Reading a minibinder's interface with a DUF3572 family protein

The target is a DUF3572 family protein from Alphaproteobacteria, possibly just one domain of it, and the binder is a 94-residue minibinder. Nothing here comes from a binding measurement; every structure and every outcome is computed.

Target sequence: MENIINTYQNRIKAMGFKPRRKEDVPVVMDVYCEALANAKIEGLELLADDHAFCLLLVETEIPVDVAINLAQEYNRDVLSRQKIAA

Starting design: MSEEAKKIIEKLKKLLEEIAEALAEGKKEEADEITKEFLKLVGESGGLDARLKRILKNFQMVAGWNRGETEEEKEVLKKAYEELVKEVEEIASQ

Modelled complex:
């Protein structure tokens, strides 16, 4: 079974989206890191794959609507793979 | 579902709505503070239902780092939060 992160990397490469502004990337990264730190304080750490997926989105200059759709698809895909493994 | 769990779920829903409202108004710092309150309540919830874990993961991945600047981006975020609220409501109704 293909690594789930590779699946979404390849999908993003195939997409023809209009990239967000480069100056927004550091801002988004700061927001992500703060949200991650807040979640850690409350014991709600993301799994390693989930973290890698989010970093993939943050680093690729993906527009907000594309990122939200991919995150929702990713979450359903994770649940589907867990169901098969059970 | 216990009465205590129902109260927690209702409060989680209200916090999500407040975060979305703050983001729609461009109040990013206020949204960040309410996000901390939301995550604290989740952490205190102890015996999380598996469906709540999924909603919280979706929140972390969708809301935690997406900040809309344009009106189009804010509208997309608003709809994403409405979906999260709907999922919370579905858990509360079961």
């Amino acid at each position: 079974m293909e690594n789930i992160i590779n699946t979404y990397q390849n999908r993003i490469k195939a997409m023809g989206f209009k990239p967000r502004r480069k100056e927004d990337v550091p801002v988004v990264m700061d927001v992500y890191c703060e949200a991650l730190a807040n979640a850690k304080i409350e014991g709600l750490e993301l799994l390693a794959d989930d973290h890698a997926f989010c970093l993939l989105l943050v680093e690729t200059e993906i527009p907000v609507d594309v990122a939200i759709n991919l995150a929702q698809e990713y979450n359903r895909d994770v649940l589907s793979r867990q169901k098969i493994a059970a | 579902m216990s009465e205590e769990a129902k109260k927690i779920i209702e409060k989680l829903k209200k916090l999500l709505e407040e975060i979305a409202e703050a983001l729609a108004e461009g109040k990013k710092e206020e949204a960040d503070e309410i996000t901390k309150e939301f995550l604290k309540l989740v952490g205190e919830s102890g015996g999380l239902d598996a469906r709540l874990k999924r909603i919280l993961k979706n929140f972390q991945m969708v809301a935690g780092w997406n900040r809309g600047e344009t009106e189009e981006e804010k509208e997309v975020l608003k709809k994403a939060y409405e979906e999260l609220v709907k999922e919370v409501e579905e858990i509360a109704s079961q």

The starting design lays its second, third and fourth helices against a mostly helical site. From helix 2, L39, K40 and V42 rest on the target's N38, A39, E42 and L44. From helix 3, N58 hydrogen-bonds to target N75, V62 meets target I68 and A71, W65 lies against target V31, Y32, L57 and V58, and N66 touches target V64. Helix 4 covers the target's V64, D65 and I68 with E73, V76, L77 and A80.

Mutations always refer to the binder. Each mutant is built on the running best, initially the starting design, and compared with it.

Q: Binder D32, in helix 2, has no steady contact with the target. Would you classify D32K as affinity-enhancing, affinity-reducing or neutral in the prediction?

A: Affinity-enhancing, as predicted, and D32K is carried forward. The lysine only grazes target E34, but replacing a negative charge with a positive one near a glutamate plausibly helps. Elsewhere, binder R54 gains contact with target V78 and the backbone of I55 hydrogen-bonds to target N75, while W65 loses target L57.

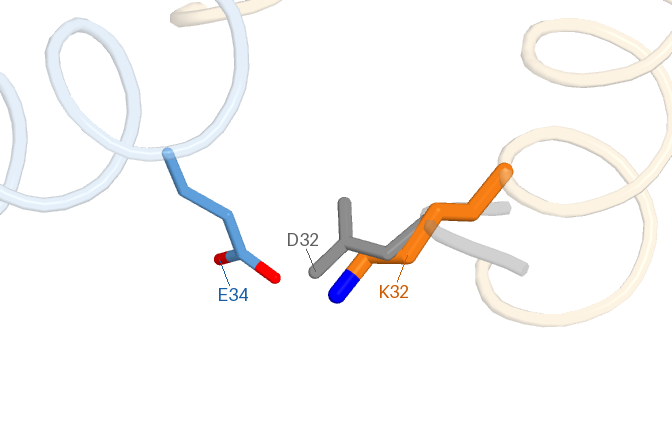
D32K beside target E34, with the old side chain gray, the new one orange and target residues blue, as in all the close-ups. Throughout, dashed lines are the polar contacts of just the one model drawn; the text counts only contacts that most of the models share.

Q: In helix 3, N58 hydrogen-bonds to target D50 and N75, and N66 rests on target V64; R67, in the following loop, brushes target V27. Is N58D/N66E/R67K predicted to improve binding, or is it a liability?

A: It's a severe predicted liability, and the mutant cannot be placed reliably on the target. An aspartate facing target D50 could repel it, though the three mutations cannot be judged separately.

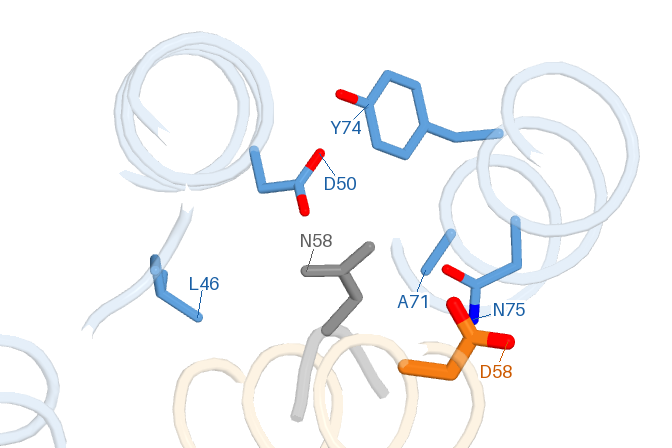
N58D, laid onto the earlier design's pose, near target D50, Y74 and N75.

Q: W65, in helix 3, spreads over target R20, V28, V31, Y32, V58 and A67. True or false: relative to the running best, W65I would favor modelled binding.

A: False; it is predicted to disfavor binding. Isoleucine reaches a smaller patch, target Y32, C54 and V58. The I55 backbone bond to target N75 and the packing of N58 against target D50 also go, so the cost may lie partly farther along the helix.

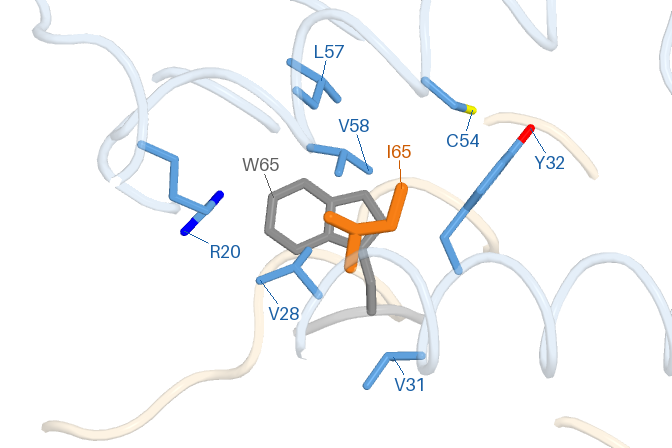
W65I among target V28, V31, Y32, C54 and V58.

Q: K57, in helix 3, lies on target L44 and L46 and hydrogen-bonds to the backbone of target E45. N66 touches target V64, and V76, in helix 4, touches target D65. Is K57L/N66A/V76I predicted to enhance affinity, reduce it or leave it alone?

A: It enhances predicted affinity, and all three mutations are kept. The new leucine sits against target L44, E45 and L46, A66 only skims target V64, and I76 stays on target D65. W65 also regains target L57. Leucine plausibly suits a leucine-rich loop, but no mutation can claim the gain alone.

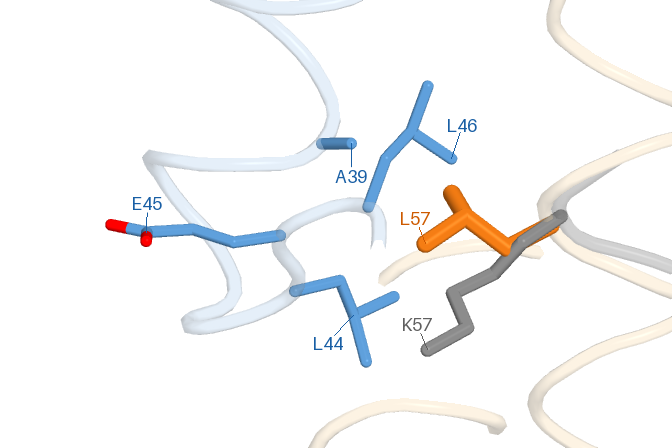
K57L at the target's L44, E45 and L46.

Q: L39, in helix 2, leans on target N38. Does L39M help modelled binding or hurt it?

A: It hurts predicted binding badly. Methionine contacts target A39 and E42 instead, and binder K53 picks up target L44, but N58 loses its hydrogen bond to target D50 and binder L57 leaves target E45. The longer side chain may disturb how helix 3 sits.

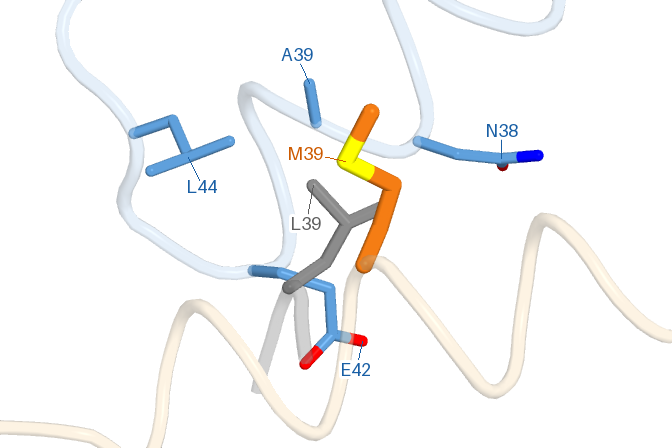
L39M near target N38, A39, E42 and L44.

Q: K74, in helix 4, makes no lasting contact with the target. True or false: K74R would favor predicted binding.

A: False; binding is predicted to be about the same, and the running best stands. Arginine keeps the charge and also stays clear of the target, so there is probably little for it to change.

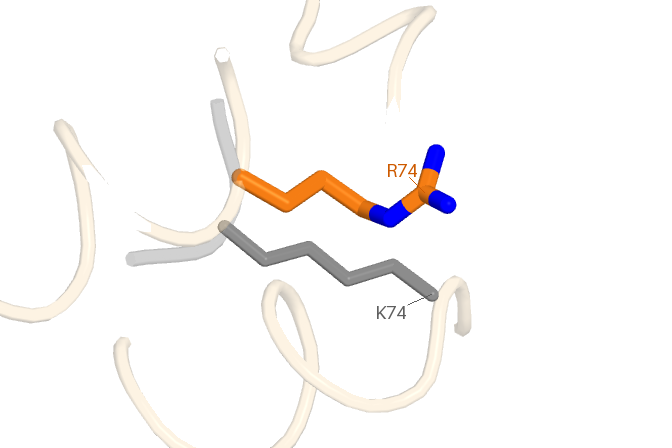
K74R, with no target residue close enough to be drawn.

Q: In helix 3, M61 nestles against target Y32, A35, L36 and L46, and V62 against target L57, A67 and A71. How would you classify the predicted effect of M61F/V62L on affinity?

A: Strongly affinity-reducing in the model. F61 makes only glancing contact with target Y32, A35, C54 and L57, and L62 moves to target I68. Binder A80 gains target I68, but the hydrogen bonds from I55 to target N75 and from N58 to target D50 are lost. Both replacements are hydrophobic, so shape is the likely trouble.

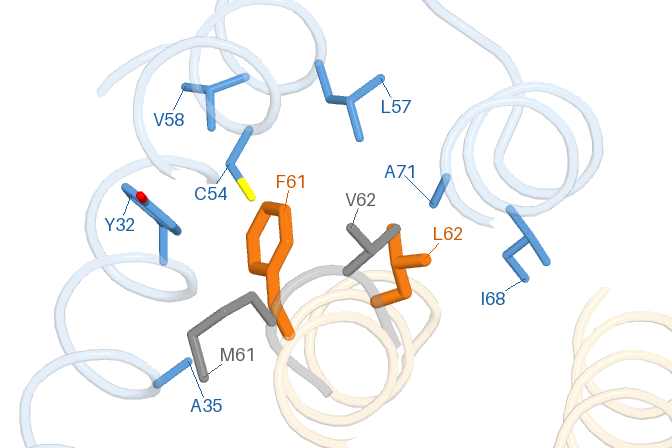
M61F/V62L with target Y32, A35, L57, I68 and A71.

Q: K40, in helix 2, lies against target E42. Is K40H an improvement or a liability for predicted binding?

A: It's a predicted liability. Histidine keeps the contact and even adds a hydrogen bond to target E42. It is mostly uncharged at neutral pH, however, and the new bond may not make up for losing a positive charge beside a glutamate.

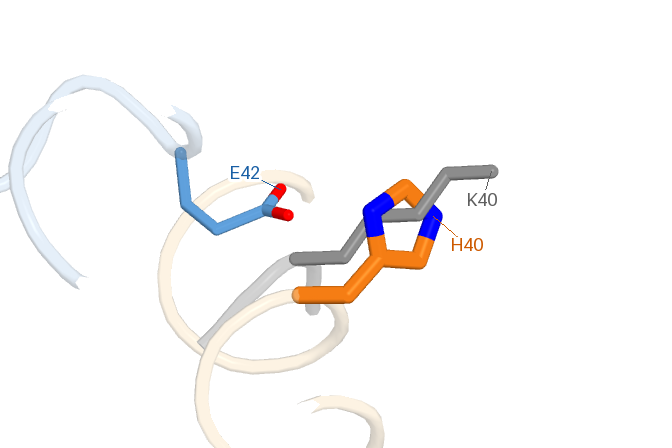
K40H next to target E42.

Q: Loop residue R67 now brushes target V31, and E73, in helix 4, rests on target V64. True or false: R67D/E73L would favor binding in the model.

A: False; it is predicted to disfavor binding greatly, and no dependable pose emerges. One mutation reverses a charge and the other removes one, but the old contacts do not reveal which matters.

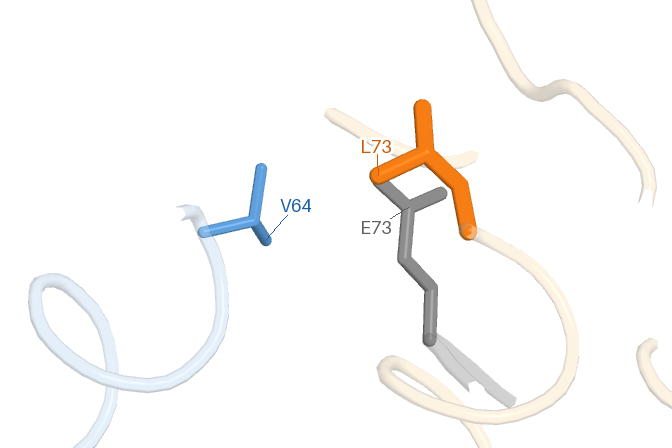
E73L beside target V64.

Q: N58 hydrogen-bonds to both D50 and N75 of the target. Is N58H predicted to be affinity-enhancing, affinity-reducing or neutral?

A: Sharply affinity-reducing, by prediction. Histidine makes neither bond and settles against target A71. Binder R54 loses target L47, and I55 loses its hold on target N75. Asparagine's small amide, which can both donate and accept hydrogen bonds, seems to fit here as a bulkier ring does not.

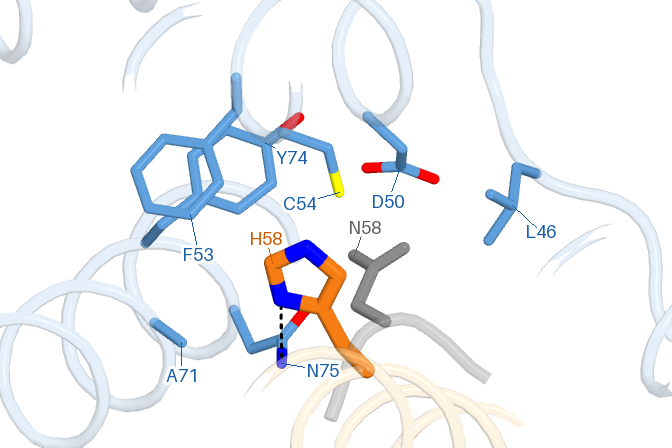
N58H among target D50, F53, A71 and N75.

Q: V62 fits against target L57, A67 and A71. Is V62L alone expected to improve binding, or is it a liability?

A: It's a major liability in the prediction. Leucine only grazes target C54, L57 and A71. As with M61F/V62L, A80 gains target I68 while the bonds from I55 and N58 to target N75 and D50, respectively, disappear. V62L is thus enough to do such damage, probably because the longer side chain pushes helix 3 out of place.

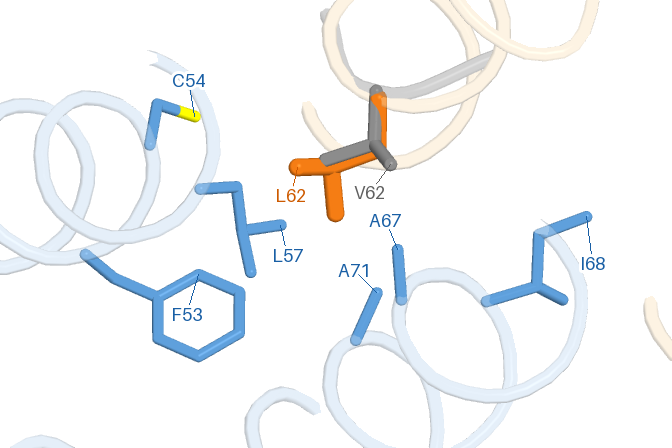
V62L near target C54, L57, A67 and A71.

Q: E73 sits on target V64. True or false: E73K would favor computed binding.

A: False; predicted binding is far poorer, with no convincing placement on the target. Both mutants that replace this glutamate fare alike, which suggests it matters, although contact with a valine does not explain why.

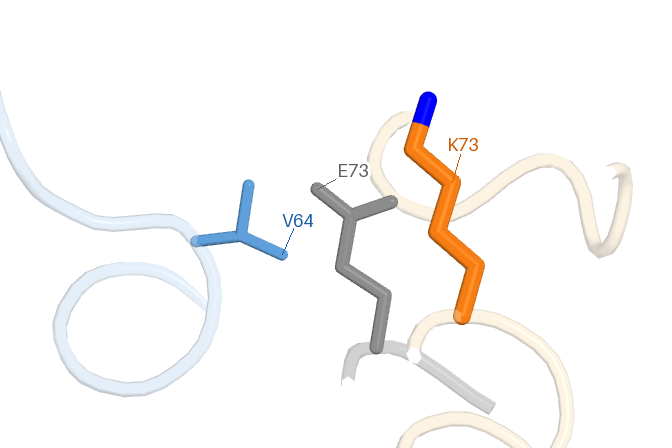
E73K beside target V64.

Q: In helix 3, F59 skims target N75, M61 lies against target Y32, A35, L36 and L46, and G64 skims target V31. Would F59V/M61R/G64S raise, lower or preserve predicted affinity?

A: It lowers predicted affinity steeply, and the binder shifts on the target. V59 has no steady contact, R61 turns to target F53 and A71, and S64 brushes target V31, Y32 and A35. Binder R54 trades target L47 for N75 and L79, while I55 lets go of target N75. Putting a charge into methionine's hydrophobic niche is a plausible cause, though it is not isolated.

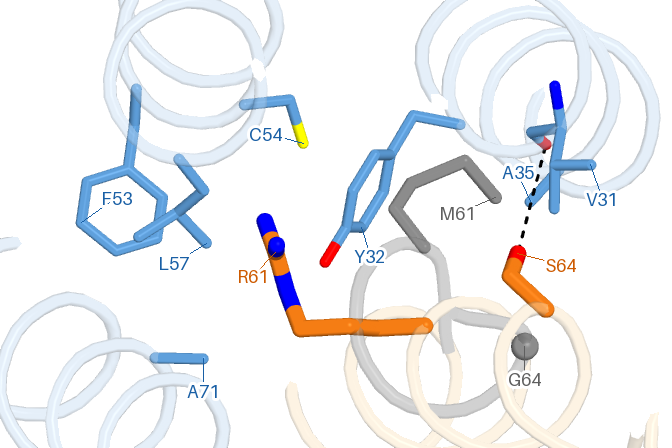
M61R and G64S with target V31, Y32, A35, F53 and A71.

Q: In the running best, W65 contacts target V28, L57 and I62. Does W65K improve predicted binding, or is it a liability?

A: It's a serious predicted liability, leaving no trustworthy pose. These target residues are all hydrophobic and probably offer nothing to offset the cost of burying a charge.

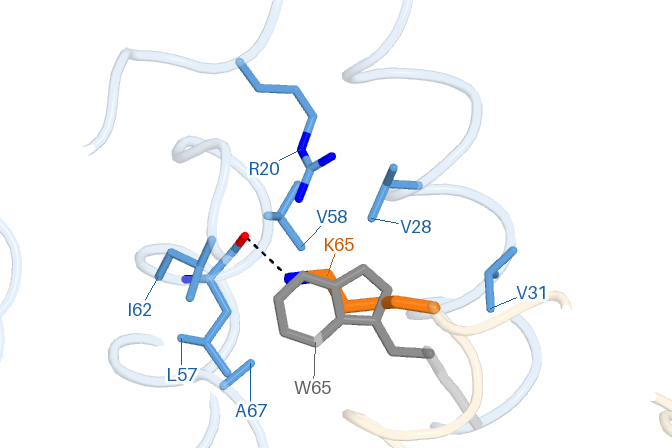
W65K near target V28, L57, V58 and I62.

Q: Take the same W65, on target V28, L57 and I62. True or false: relative to the present running best, W65I would favor modelled binding.

A: True in this prediction, and W65I is carried forward. Isoleucine meets target Y32, C54, L57 and V58. Binder L77 gains target V64 and A80 gains target I68, though a salt bridge from E87 to target R76 is lost. The same mutation did worse before K57L/N66A/V76I was in place. This time the I55 and N58 contacts survive, so the changed background may let isoleucine settle without unseating the helix.

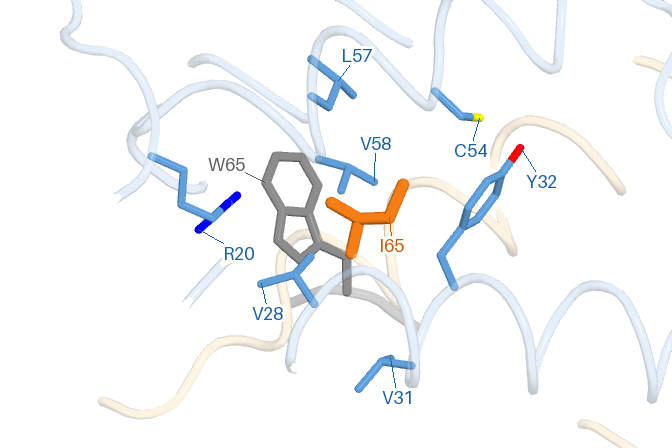
W65I with target Y32, C54, L57 and V58.

Q: G43, in helix 2, grazes target E42 and L44. In helix 3, R54 forms a salt bridge with target D50 and lies on target L47 and V78, while L57 covers target L44, E45 and L46. How would you classify G43A/R54K/L57A for predicted affinity?

A: Heavily affinity-reducing, as computed. A43 presses more closely on target E42 and L44, F59 gains target I68, and the E87 bridge to target R76 returns. However, K54 loses target L47 and A57 scarcely reaches target L46. Uncovering these leucines probably outweighs the gains.

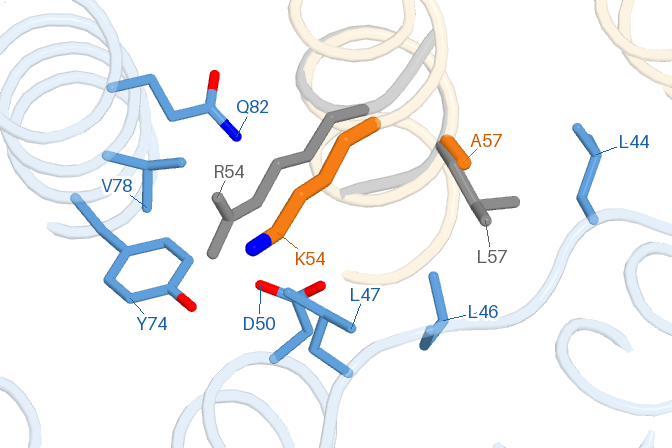
R54K and L57A with target L44, L46, L47, D50 and V78.

Q: R54 pairs with target D50 and lies along target L47 and V78. Is R54K by itself a predicted improvement or a liability?

A: It's a predicted liability, though a smaller one than G43A/R54K/L57A, so G43A, L57A or both probably added to that loss. Lysine keeps the salt bridge and target V78 but misses target L47. Arginine's broad end seems to supply packing as well as charge.

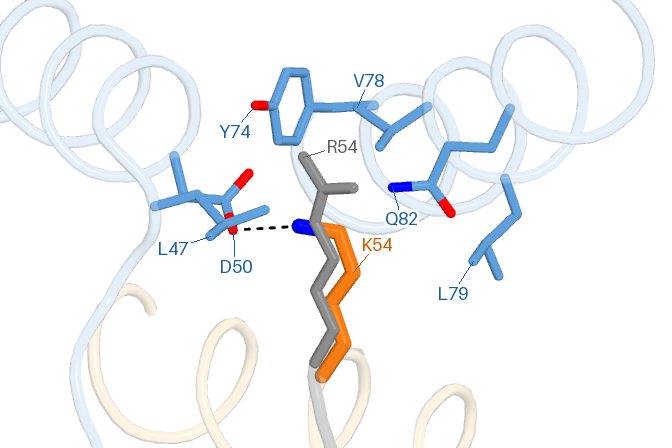
R54K near target L47, D50 and V78.

Q: R54 contacts target L47, D50 and V78, A66 in helix 3 touches target V64, and L77 in helix 4 covers target V64 and I68. True or false: R54L/A66M/L77R would favor predicted binding.

A: False; it is expected to disfavor binding severely, and the model finds no reliable pose. Leucine cannot form the salt bridge, methionine may crowd target V64, and arginine brings charge to a hydrophobic patch. Any of these could contribute.

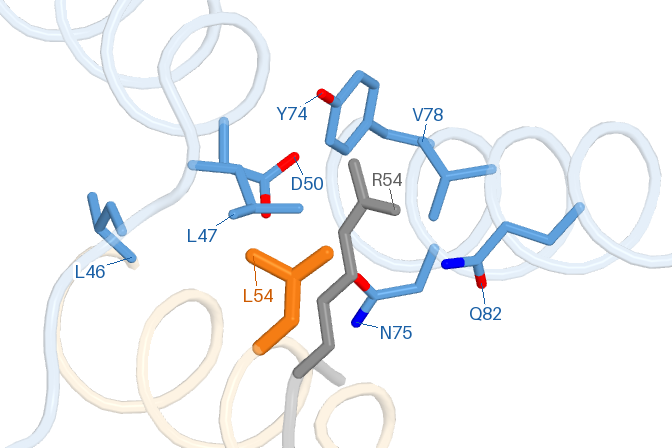
R54L, laid onto the earlier design's pose, near target L47, D50 and V78.

Q: A31, in helix 2, has no steady target contact. I55, in helix 3, rests on target N75 and L79, with a backbone hydrogen bond to N75. Is A31K/I55V predicted to be affinity-enhancing, affinity-reducing or neutral?

A: Affinity-enhancing in the prediction, and both mutations are kept. K31 stays off the target and V55 makes the same contacts as isoleucine, so the contacts do not account for the gain.

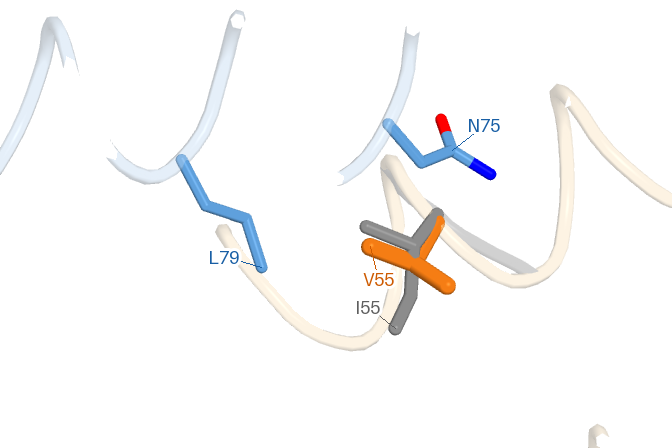
I55V against target N75 and L79.

That mutant is the best design overall. It carries A31K/D32K/I55V/K57L/W65I/N66A/V76I, is predicted to bind far better than the start, and has a confidently modelled interface.

Final design: MSEEAKKIIEKLKKLLEEIAEALAEGKKEEKKEITKEFLKLVGESGGLDARLKRVLLNFQMVAGIARGETEEEKEILKKAYEELVKEVEEIASQ

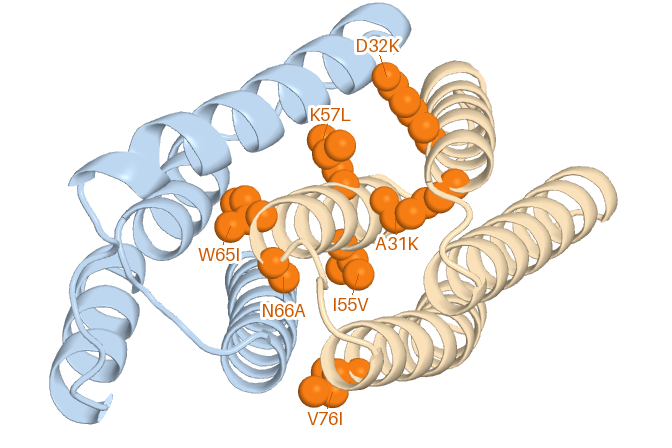
The whole final complex, with the target pale blue, the binder pale orange and side chains that differ from the start as orange spheres.

What does this target want from a binder? The predictions favor a closely fitted helix 3 with a polar section and a hydrophobic one. In the polar section, they favor arginine at 54 to pair with target D50 while covering target L47 and V78, asparagine at 58 to link target D50 and N75, and a backbone at 55 that can bond to target N75. For hydrophobic packing, they favor methionine at 61 against target Y32, A35, L36 and L46, a compact valine at 62, and a nonpolar residue at 65, where isoleucine beats tryptophan only in the later background. Leucine at 57 suits the target's L44 to L46 loop, though it was never tested alone.

On the flanks, the predictions favor leucine at 39, lysines at 32 and 40 near target E34 and E42, and glutamate at 73, with I76, L77 and A80 covering target V64, D65 and I68. They disfavor extra bulk at 58 or 62, charge in the hydrophobic center, and substitutions, however conservative they look, that loosen the binder's hold on target D50 and N75.